Editing a minibinder against BaeR

The patch of BaeR covered here is made mostly of beta strands and nearby loops, with a helix contributing at one point. Its exposed side chains are a mix of hydrophobic, acidic and basic. BaeR is a DNA-binding transcriptional regulator, in this case from Caballeronia, and the sequence used may be a single domain of it. The binder is a helical protein of 67 residues. All structures and binding outcomes below are computational estimates, and none has been measured.

Target sequence: MQSPIPNHERELSKWQKLQGSLIINGKIVFFKDTDTLASLQHRRSIRLSPLSARTLIIFAFCPFDVIKREKLMRALWYDHGFIVTENSLNQAVCKLRESFRAIYCDQDFIKTIPRIGYSFVGSVHVDTRSIDEIFPGGAPPAPKHHASAT

Starting binder: SEVEINIAKFLPRQVDIIGNSDELLQKAFELILDNPEFYEKAERVTKSGDKKLQREFAREVRKAITQ

Backbone model:
Amino acid sequence: MQSPIPNHERELSKWQKLQGSLIINGKIVFFKDTDTLASLQHRRSIRLSPLSARTLIIFAFCPFDVIKREKLMRALWYDHGFIVTENSLNQAVCKLRESFRAIYCDQDFIKTIPRIGYSFVGSVHVDTRSIDEIFPGGAPPAPKHHASAT
Amino acid sequence: SEVEINIAKFLPRQVDIIGNSDELLQKAFELILDNPEFYEKAERVTKSGDKKLQREFAREVRKAITQ
Repeated sequence: MQSPIPNHERELSKWQKLQGSLIINGKIVFFKDTDTLASLQHRRSIRLSPLSARTLIIFAFCPFDVIKREKLMRALWYDHGFIVTENSLNQAVCKLRESFRAIYCDQDFIKTIPRIGYSFVGSVHVDTRSIDEIFPGGAPPAPKHHASAT
Repeated sequence: SEVEINIAKFLPRQVDIIGNSDELLQKAFELILDNPEFYEKAERVTKSGDKKLQREFAREVRKAITQ
């Protein structure tokens, strides 16, 4: 069985206890309180589903590493008593990629490693500043509905 | 295998050389796994921990997948 990665687990525990946000590559912000993903440059946001938010957090606390498919399946479903197919993981990753595109993020942070799993290729830090400190003038409003055609 | 996992961990750390796209990273992974010479070198280079050798190997991989 793989050994834990101490830094990632400590960051996840710290995140669970803190009020704050994640800053990705200095350009993208994820707000814990509202499950909102936002671009600082484009001033666009989207509200993530709970599944997408959990997926992002798992990736963001294991950057530049590989997370095996089975580990993601366990963290997202099996450990919570749900049984799903591997297609559910493919769709969860697809949805998270779409969320980044919806805020005009051209960077592809999530890399597929065939048959093995996925890798998150972005730097991440926790930021405890208020929304107004991160977004002068306030965070942009999220779209009416993250899957809306409007 | 452990070697395949080490290669899978190696490639994301070289995206500034390999290319920051899902397509290029997947091509690199498959090239290394399907070519015995690349596979054997990848095993040595990733096991060595020598960052200069790792970056030189990443350049060899980049060249091979773009020809």

In the starting model, the binder's first helix lies along the target loop that holds F64, D65, V66 and K68, and also reaches I116, S119 and V121. The binder's second helix covers the target from K111 to I116, and its D22 pairs with the target's R97. Between these helices, the binder's N20 hydrogen bonds to K111. Each step makes one edit to the template, meaning the best design so far, and is judged against it.

Step 1. Changing E to D at position 30 leaves predicted binding about the same. E30, on the second helix, only grazes the target's P114, and the shorter aspartate has no consistent contact with the target. The edit keeps the negative charge and gives up very little, which probably explains the indifference. The starting design remains the template.

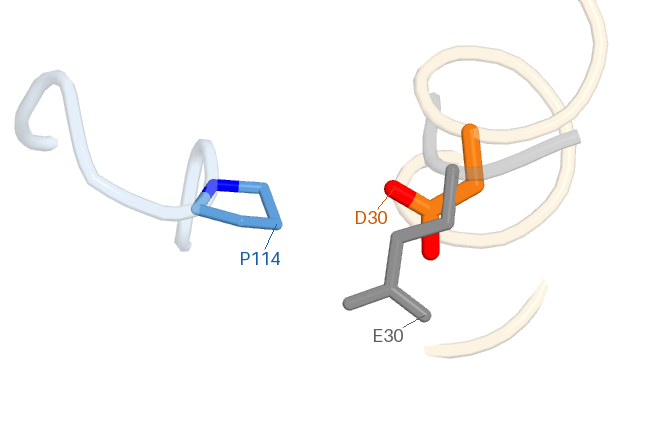
E to D at position 30 near the target's P114, with the old side chain in gray, the new one in orange and target residues in blue. Each close-up shows one of several predicted models, with close polar atoms joined by dashes; some don't hold up in repeat predictions, and the text doesn't count them.

Step 2. The edit A to F at position 8 is predicted to weaken binding. A8 sits on the first helix with its methyl group against the target's V66. With phenylalanine there, the binder cannot be placed reliably, so there are no new contacts to interpret. A likely reason is that the helix lies too close to the target to make room for a ring. Alanine stays.

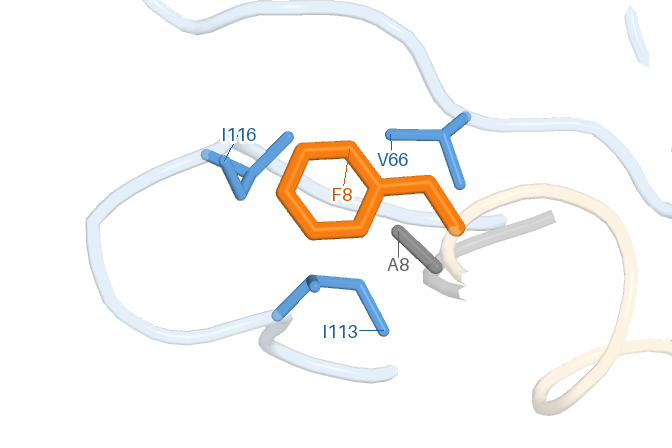
A to F at position 8, with the variant laid onto the earlier design's pose beside the target's V66, I113 and I116.

Step 3. With V to I at position 15, predicted binding is stronger. The valine, on the first helix, rests against the target's V121, whereas the isoleucine merely brushes F64. That local exchange hardly explains a gain, but other contacts appear: the binder's R13 forms a salt bridge with D65, and its L25 settles against I113. The extra carbon may help indirectly, by adjusting how both helices sit. This variant becomes the template.

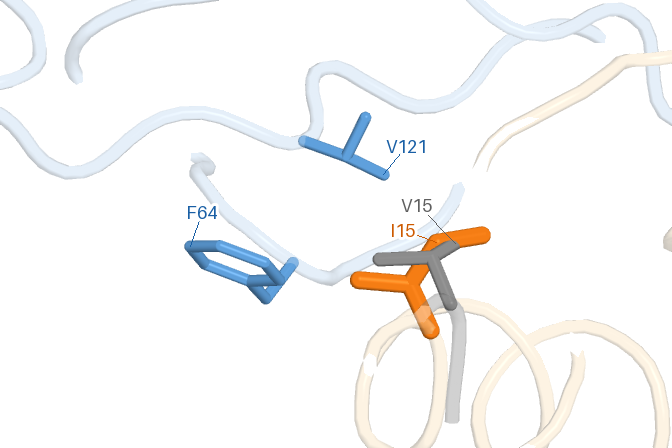
V to I at position 15, shown with the target's F64 and V121.

Step 4. Replacing F with Y at position 29 brings a large predicted loss. F29 projects from the second helix onto a hydrophobic cluster formed by the target's I113, P114 and I116. The tyrosine variant has no dependable bound model. Tyrosine differs only by a hydroxyl, but burying that group costs energy unless it finds space and a hydrogen-bond partner, and this cluster may offer neither. The template keeps F29.

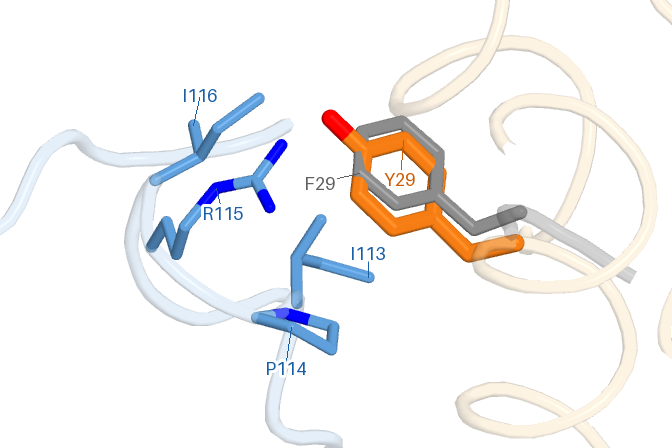
F to Y at position 29, with the target's I113, P114, R115 and I116.

Step 5. Next comes K to Y at position 9, which is expected to reduce affinity sharply. In the template, this first-helix lysine lies against the target's V66, next to the acidic D65 that it paired with in the starting model. With tyrosine, the binder's position on the target is uncertain. The edit swaps a flexible, positive side chain for a bulky, neutral ring, and either change could matter. It is dropped.

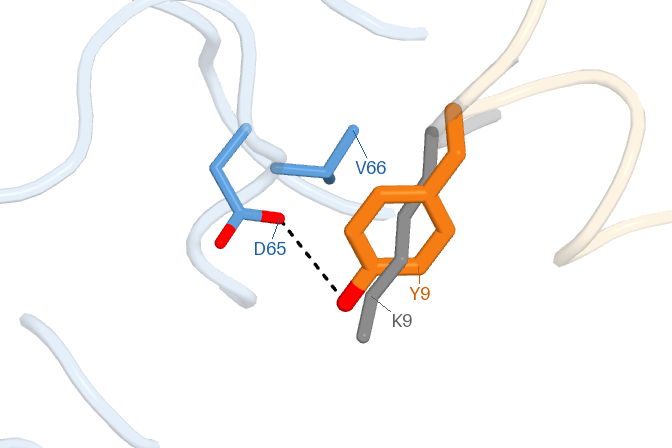
K to Y at position 9, next to the target's D65 and V66.

Step 6. N to T at position 20 is predicted to weaken binding greatly. N20, in the loop joining the first two helices, hydrogen bonds to the target's K111, and the threonine variant yields no trustworthy complex. Threonine is polar too, but it is shorter and branches next to the backbone. It may fail to reach K111, or it may distort the turn that positions the helices. Asparagine is retained.

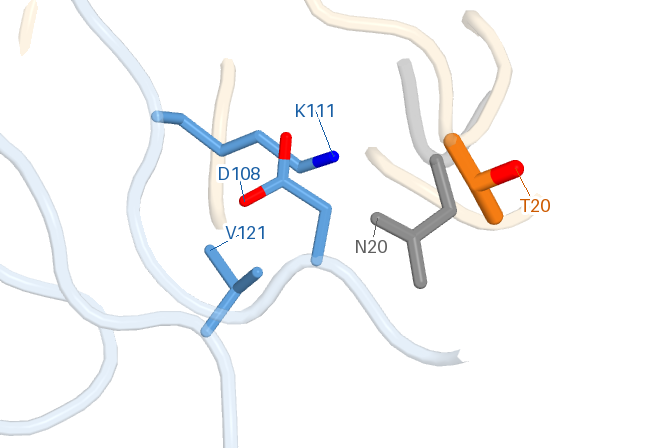
N to T at position 20, with the target's D108, K111 and V121.

Step 7. The edit K to R at position 9 is expected to enhance affinity. Where the lysine only leans on the target's V66, arginine keeps that contact and adds a salt bridge with D65. Its longer reach and broad guanidinium group plausibly let it meet the carboxylate while its stem stays on the valine. On the second helix, the binder's Q26 also gains a hydrogen bond to the backbone of T112. R9 joins I15 in the template.

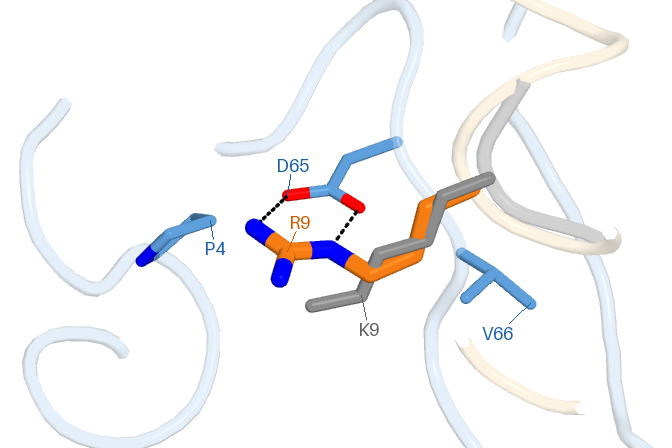
K to R at position 9, shown with the target's P4, D65 and V66.

Step 8. Trimming I to V at position 5 is expected to hurt. I5, near the start of the first helix, touches both K68 and I116 on the target, while valine touches only K68. The smaller side chain may simply fill this space less well, and valine is also a poorer helix former. The template is unchanged.

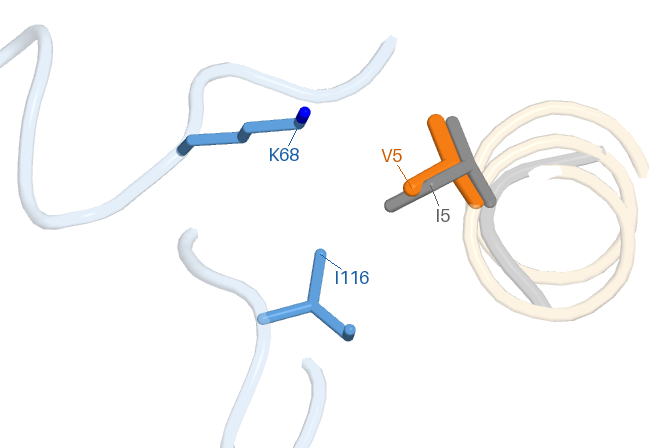
I to V at position 5, with the target's K68 and I116.

Step 9. With R to V at position 9, predicted binding is much weaker. Valine still meets the target's V66 but cannot form the salt bridge with D65. The effects spread along the binder: A8 leaves V66, P12 leaves F64, and Q26 loses its hydrogen bond to the T112 backbone, although D22 gains one to T112. Hydrophobic contact with V66 alone seems insufficient at this position, and arginine stays.

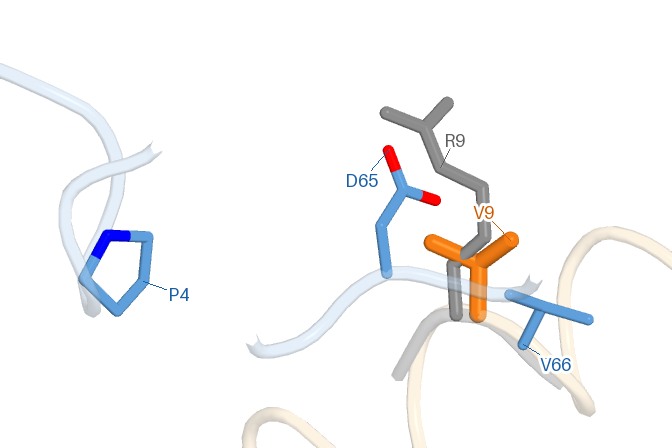
R to V at position 9, alongside the target's P4, D65 and V66.

Step 10. Changing A to P at position 8 gives a large predicted loss. In the current template, A8 nestles among the target's V66, I113 and I116, but the proline makes no lasting contact. The first helix sits differently, with the binder's I7 now on V66 and I116 and its P12 on V66. Meanwhile its E4 loses a salt bridge with R115, and I5 comes away from K68 and I116. Proline lacks the backbone NH that a helix uses for hydrogen bonding, so it probably disturbs this stretch. The edit is discarded.

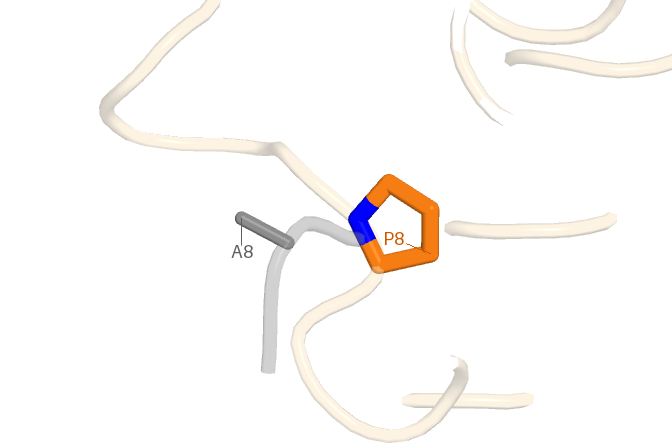
A to P at position 8, with the old binder laid onto the new pose and no target residue close enough to be drawn.

Step 11. The edit R to M at position 9 is expected to hurt badly. Arginine pairs with the target's D65 and lies on V66, whereas the methionine variant cannot be docked with any certainty. Methionine is informative because it is long and flexible, like lysine and arginine, but uncharged. Together with the tyrosine and valine results, it suggests that positive charge is what this position needs. R9 remains.

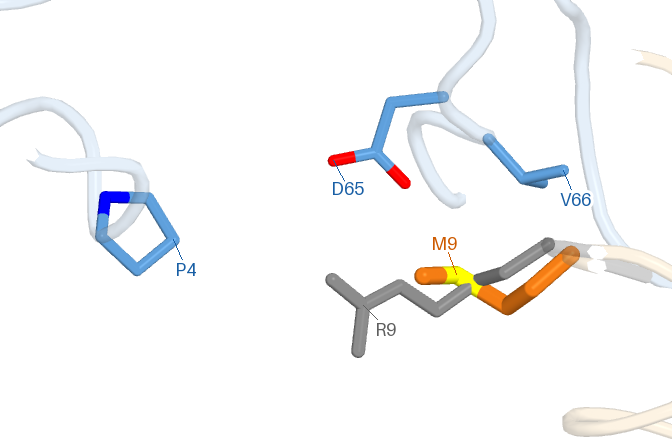
R to M at position 9, with the target's P4, D65 and V66.

Step 12. Swapping I for L at position 5 is predicted to strengthen binding. Leucine keeps the contact with the target's K68 but gives up I116, and the binder's A8 stops touching V66. These contacts do not explain the gain. They also show that losing I116 cannot alone account for the valine result in step 8. Leucine's stronger preference for helices is one possible reason, as it fits the predicted order of leucine, then isoleucine, then valine. The template now carries L5, R9 and I15.

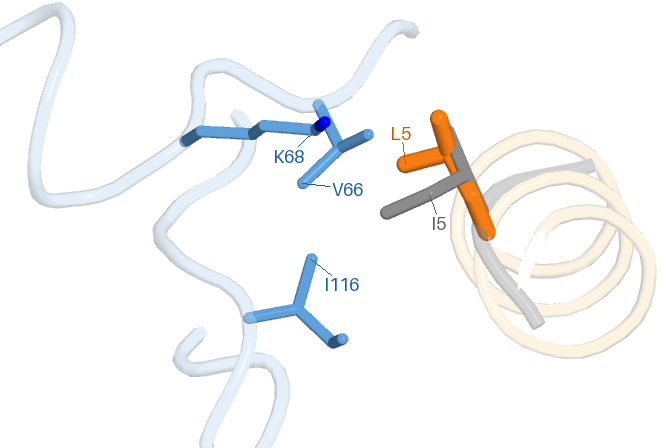
I to L at position 5, shown with the target's V66, K68 and I116.

Step 13. T to I at position 46 makes no real difference to predicted binding. This position is on the third helix, where neither side chain has a regular contact with the target. A more hydrophobic residue has no evident partner there, and the template keeps its threonine.

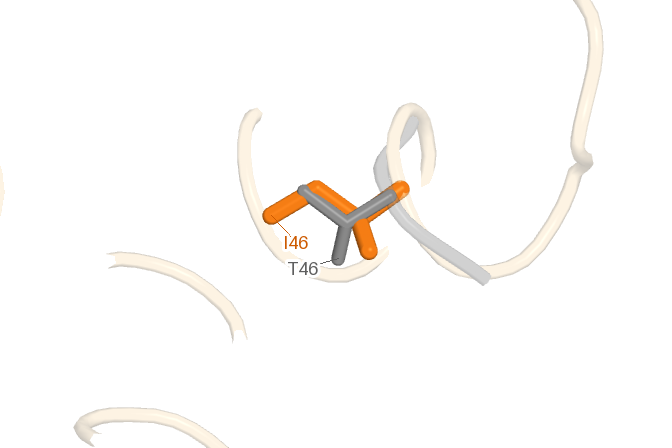
T to I at position 46, where no target residue is close enough to be drawn.

Step 14. For A to L at position 8, the result is a steep predicted loss. Leucine touches the target's I116, as alanine does, but its neighbours fare worse. The binder's E4 loses both its salt bridge with R115 and its contact with I116, and L5 leaves K68, while R9 gains some packing on D65. The larger side chain appears to prop the start of the helix away from the target, which agrees with the crowding suspected for phenylalanine. A8 is kept.

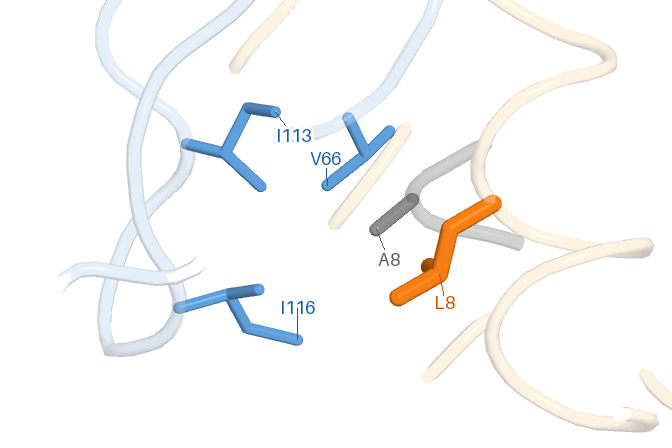
A to L at position 8, with the target's V66, I113 and I116.

Step 15. The edit Q to L at position 54 is expected to reduce affinity. Neither residue at this fourth-helix position holds a contact with the target, yet the binder's L25 loses its packing against I113. A small shift within the helical bundle could be responsible, but the contacts leave the cause unclear. Glutamine stays in the template.

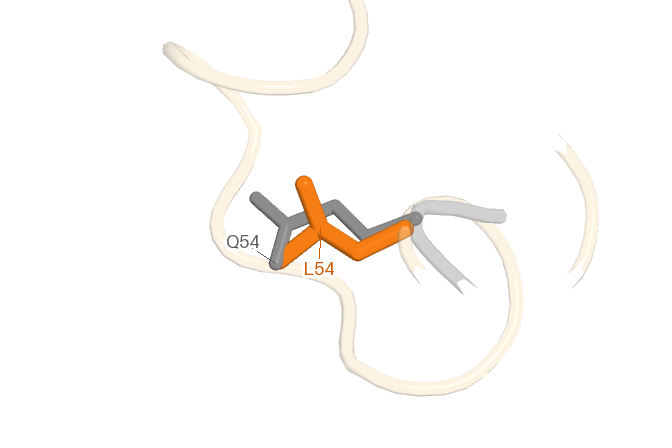
Q to L at position 54, with no target residue near enough to be drawn.

Step 16. With N to E at position 20, predicted binding is far weaker. A glutamate might look like a natural partner for the target's K111, but no salt bridge forms. The loop now hydrogen bonds to K111 through backbone, and the binder's D22 loses its packing on that lysine. As with threonine, the likely problem is that the replacement cannot reproduce asparagine's geometry in this turn. The edit is not carried forward.

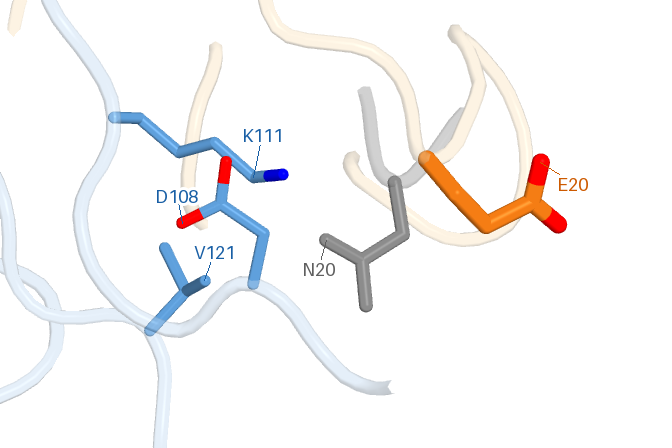
N to E at position 20, shown with the target's D108, K111 and V121.

Step 17. Changing P to D at position 12 is predicted to weaken binding severely. P12, in the first helix, sits against the target's F64 and S119, and the aspartate variant has no reliable placement. A carboxylate pressed against an aromatic ring would be costly to strip of water, and the target's D65 might repel it. Proline may also shape the helix here. The template keeps P12.

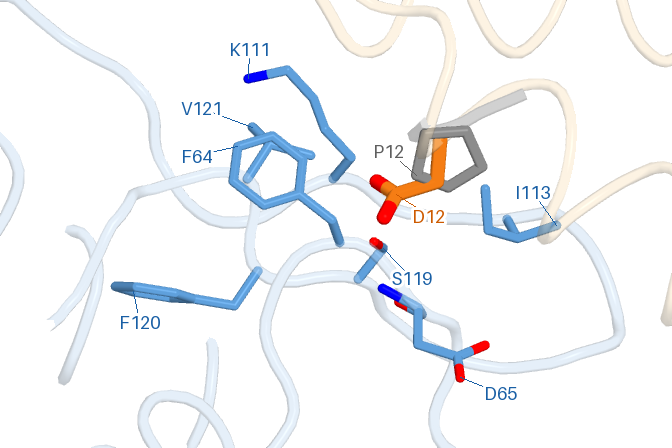
P to D at position 12, with the variant laid onto the earlier design's pose among the target's F64, D65, K111, I113, S119, F120 and V121.

The best design overall is the template from step 12, which carries I to L at position 5, K to R at position 9 and V to I at position 15. All are conservative edits on the first helix. Its predicted binding is much stronger than that of the starting design, and its interface is modelled with confidence.

Final binder: SEVELNIARFLPRQIDIIGNSDELLQKAFELILDNPEFYEKAERVTKSGDKKLQREFAREVRKAITQ

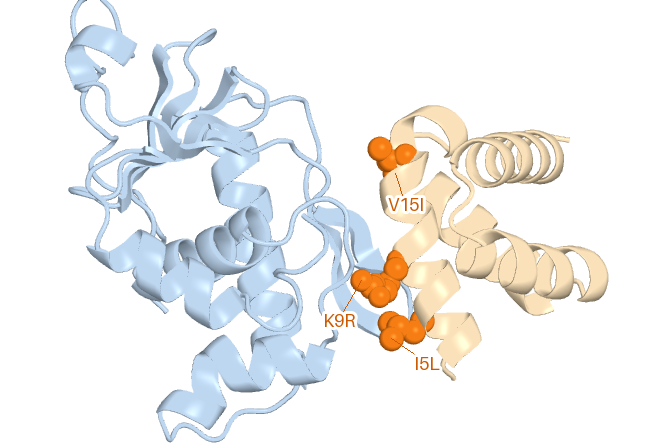
The whole final complex, with the target in pale blue, the binder in pale orange and the side chains that differ from the start as orange spheres.

On the binder's first helix, the predictions favor positive charge facing the target's D65. Arginine does best at position 9, where it also lies on V66, and R13 adds a salt bridge to D65 and a hydrogen bond to the F64 backbone. They also favor a small alanine at position 8 against I116, proline at 12 against F64 and S119, leucine at 5 against K68, and isoleucine over valine at 15.

Beyond that helix, the predictions favor asparagine at position 20 for K111 and phenylalanine at 29 for the cluster of I113, P114 and I116. In the final model, the binder's L25 lies on K111 and I113, and Q26 on P114. Acidic binder residues meet the target's arginines, with E4 and E30 on R115 and D22 on R97, despite the nearby like charge of D108. These supporting roles are less certain, since among these residues only E30 is ever edited, with little predicted effect.

The predictions argue against bulk or proline at position 8, neutral residues at 9, valine at 5, aspartate at 12, threonine or glutamate at 20, and a hydroxyl on the ring at 29. Hydrophobic edits away from the interface, at 46 and 54, bring no predicted benefit. What the models favor is a close fit over the target's hydrophobic residues, with matching charges around it.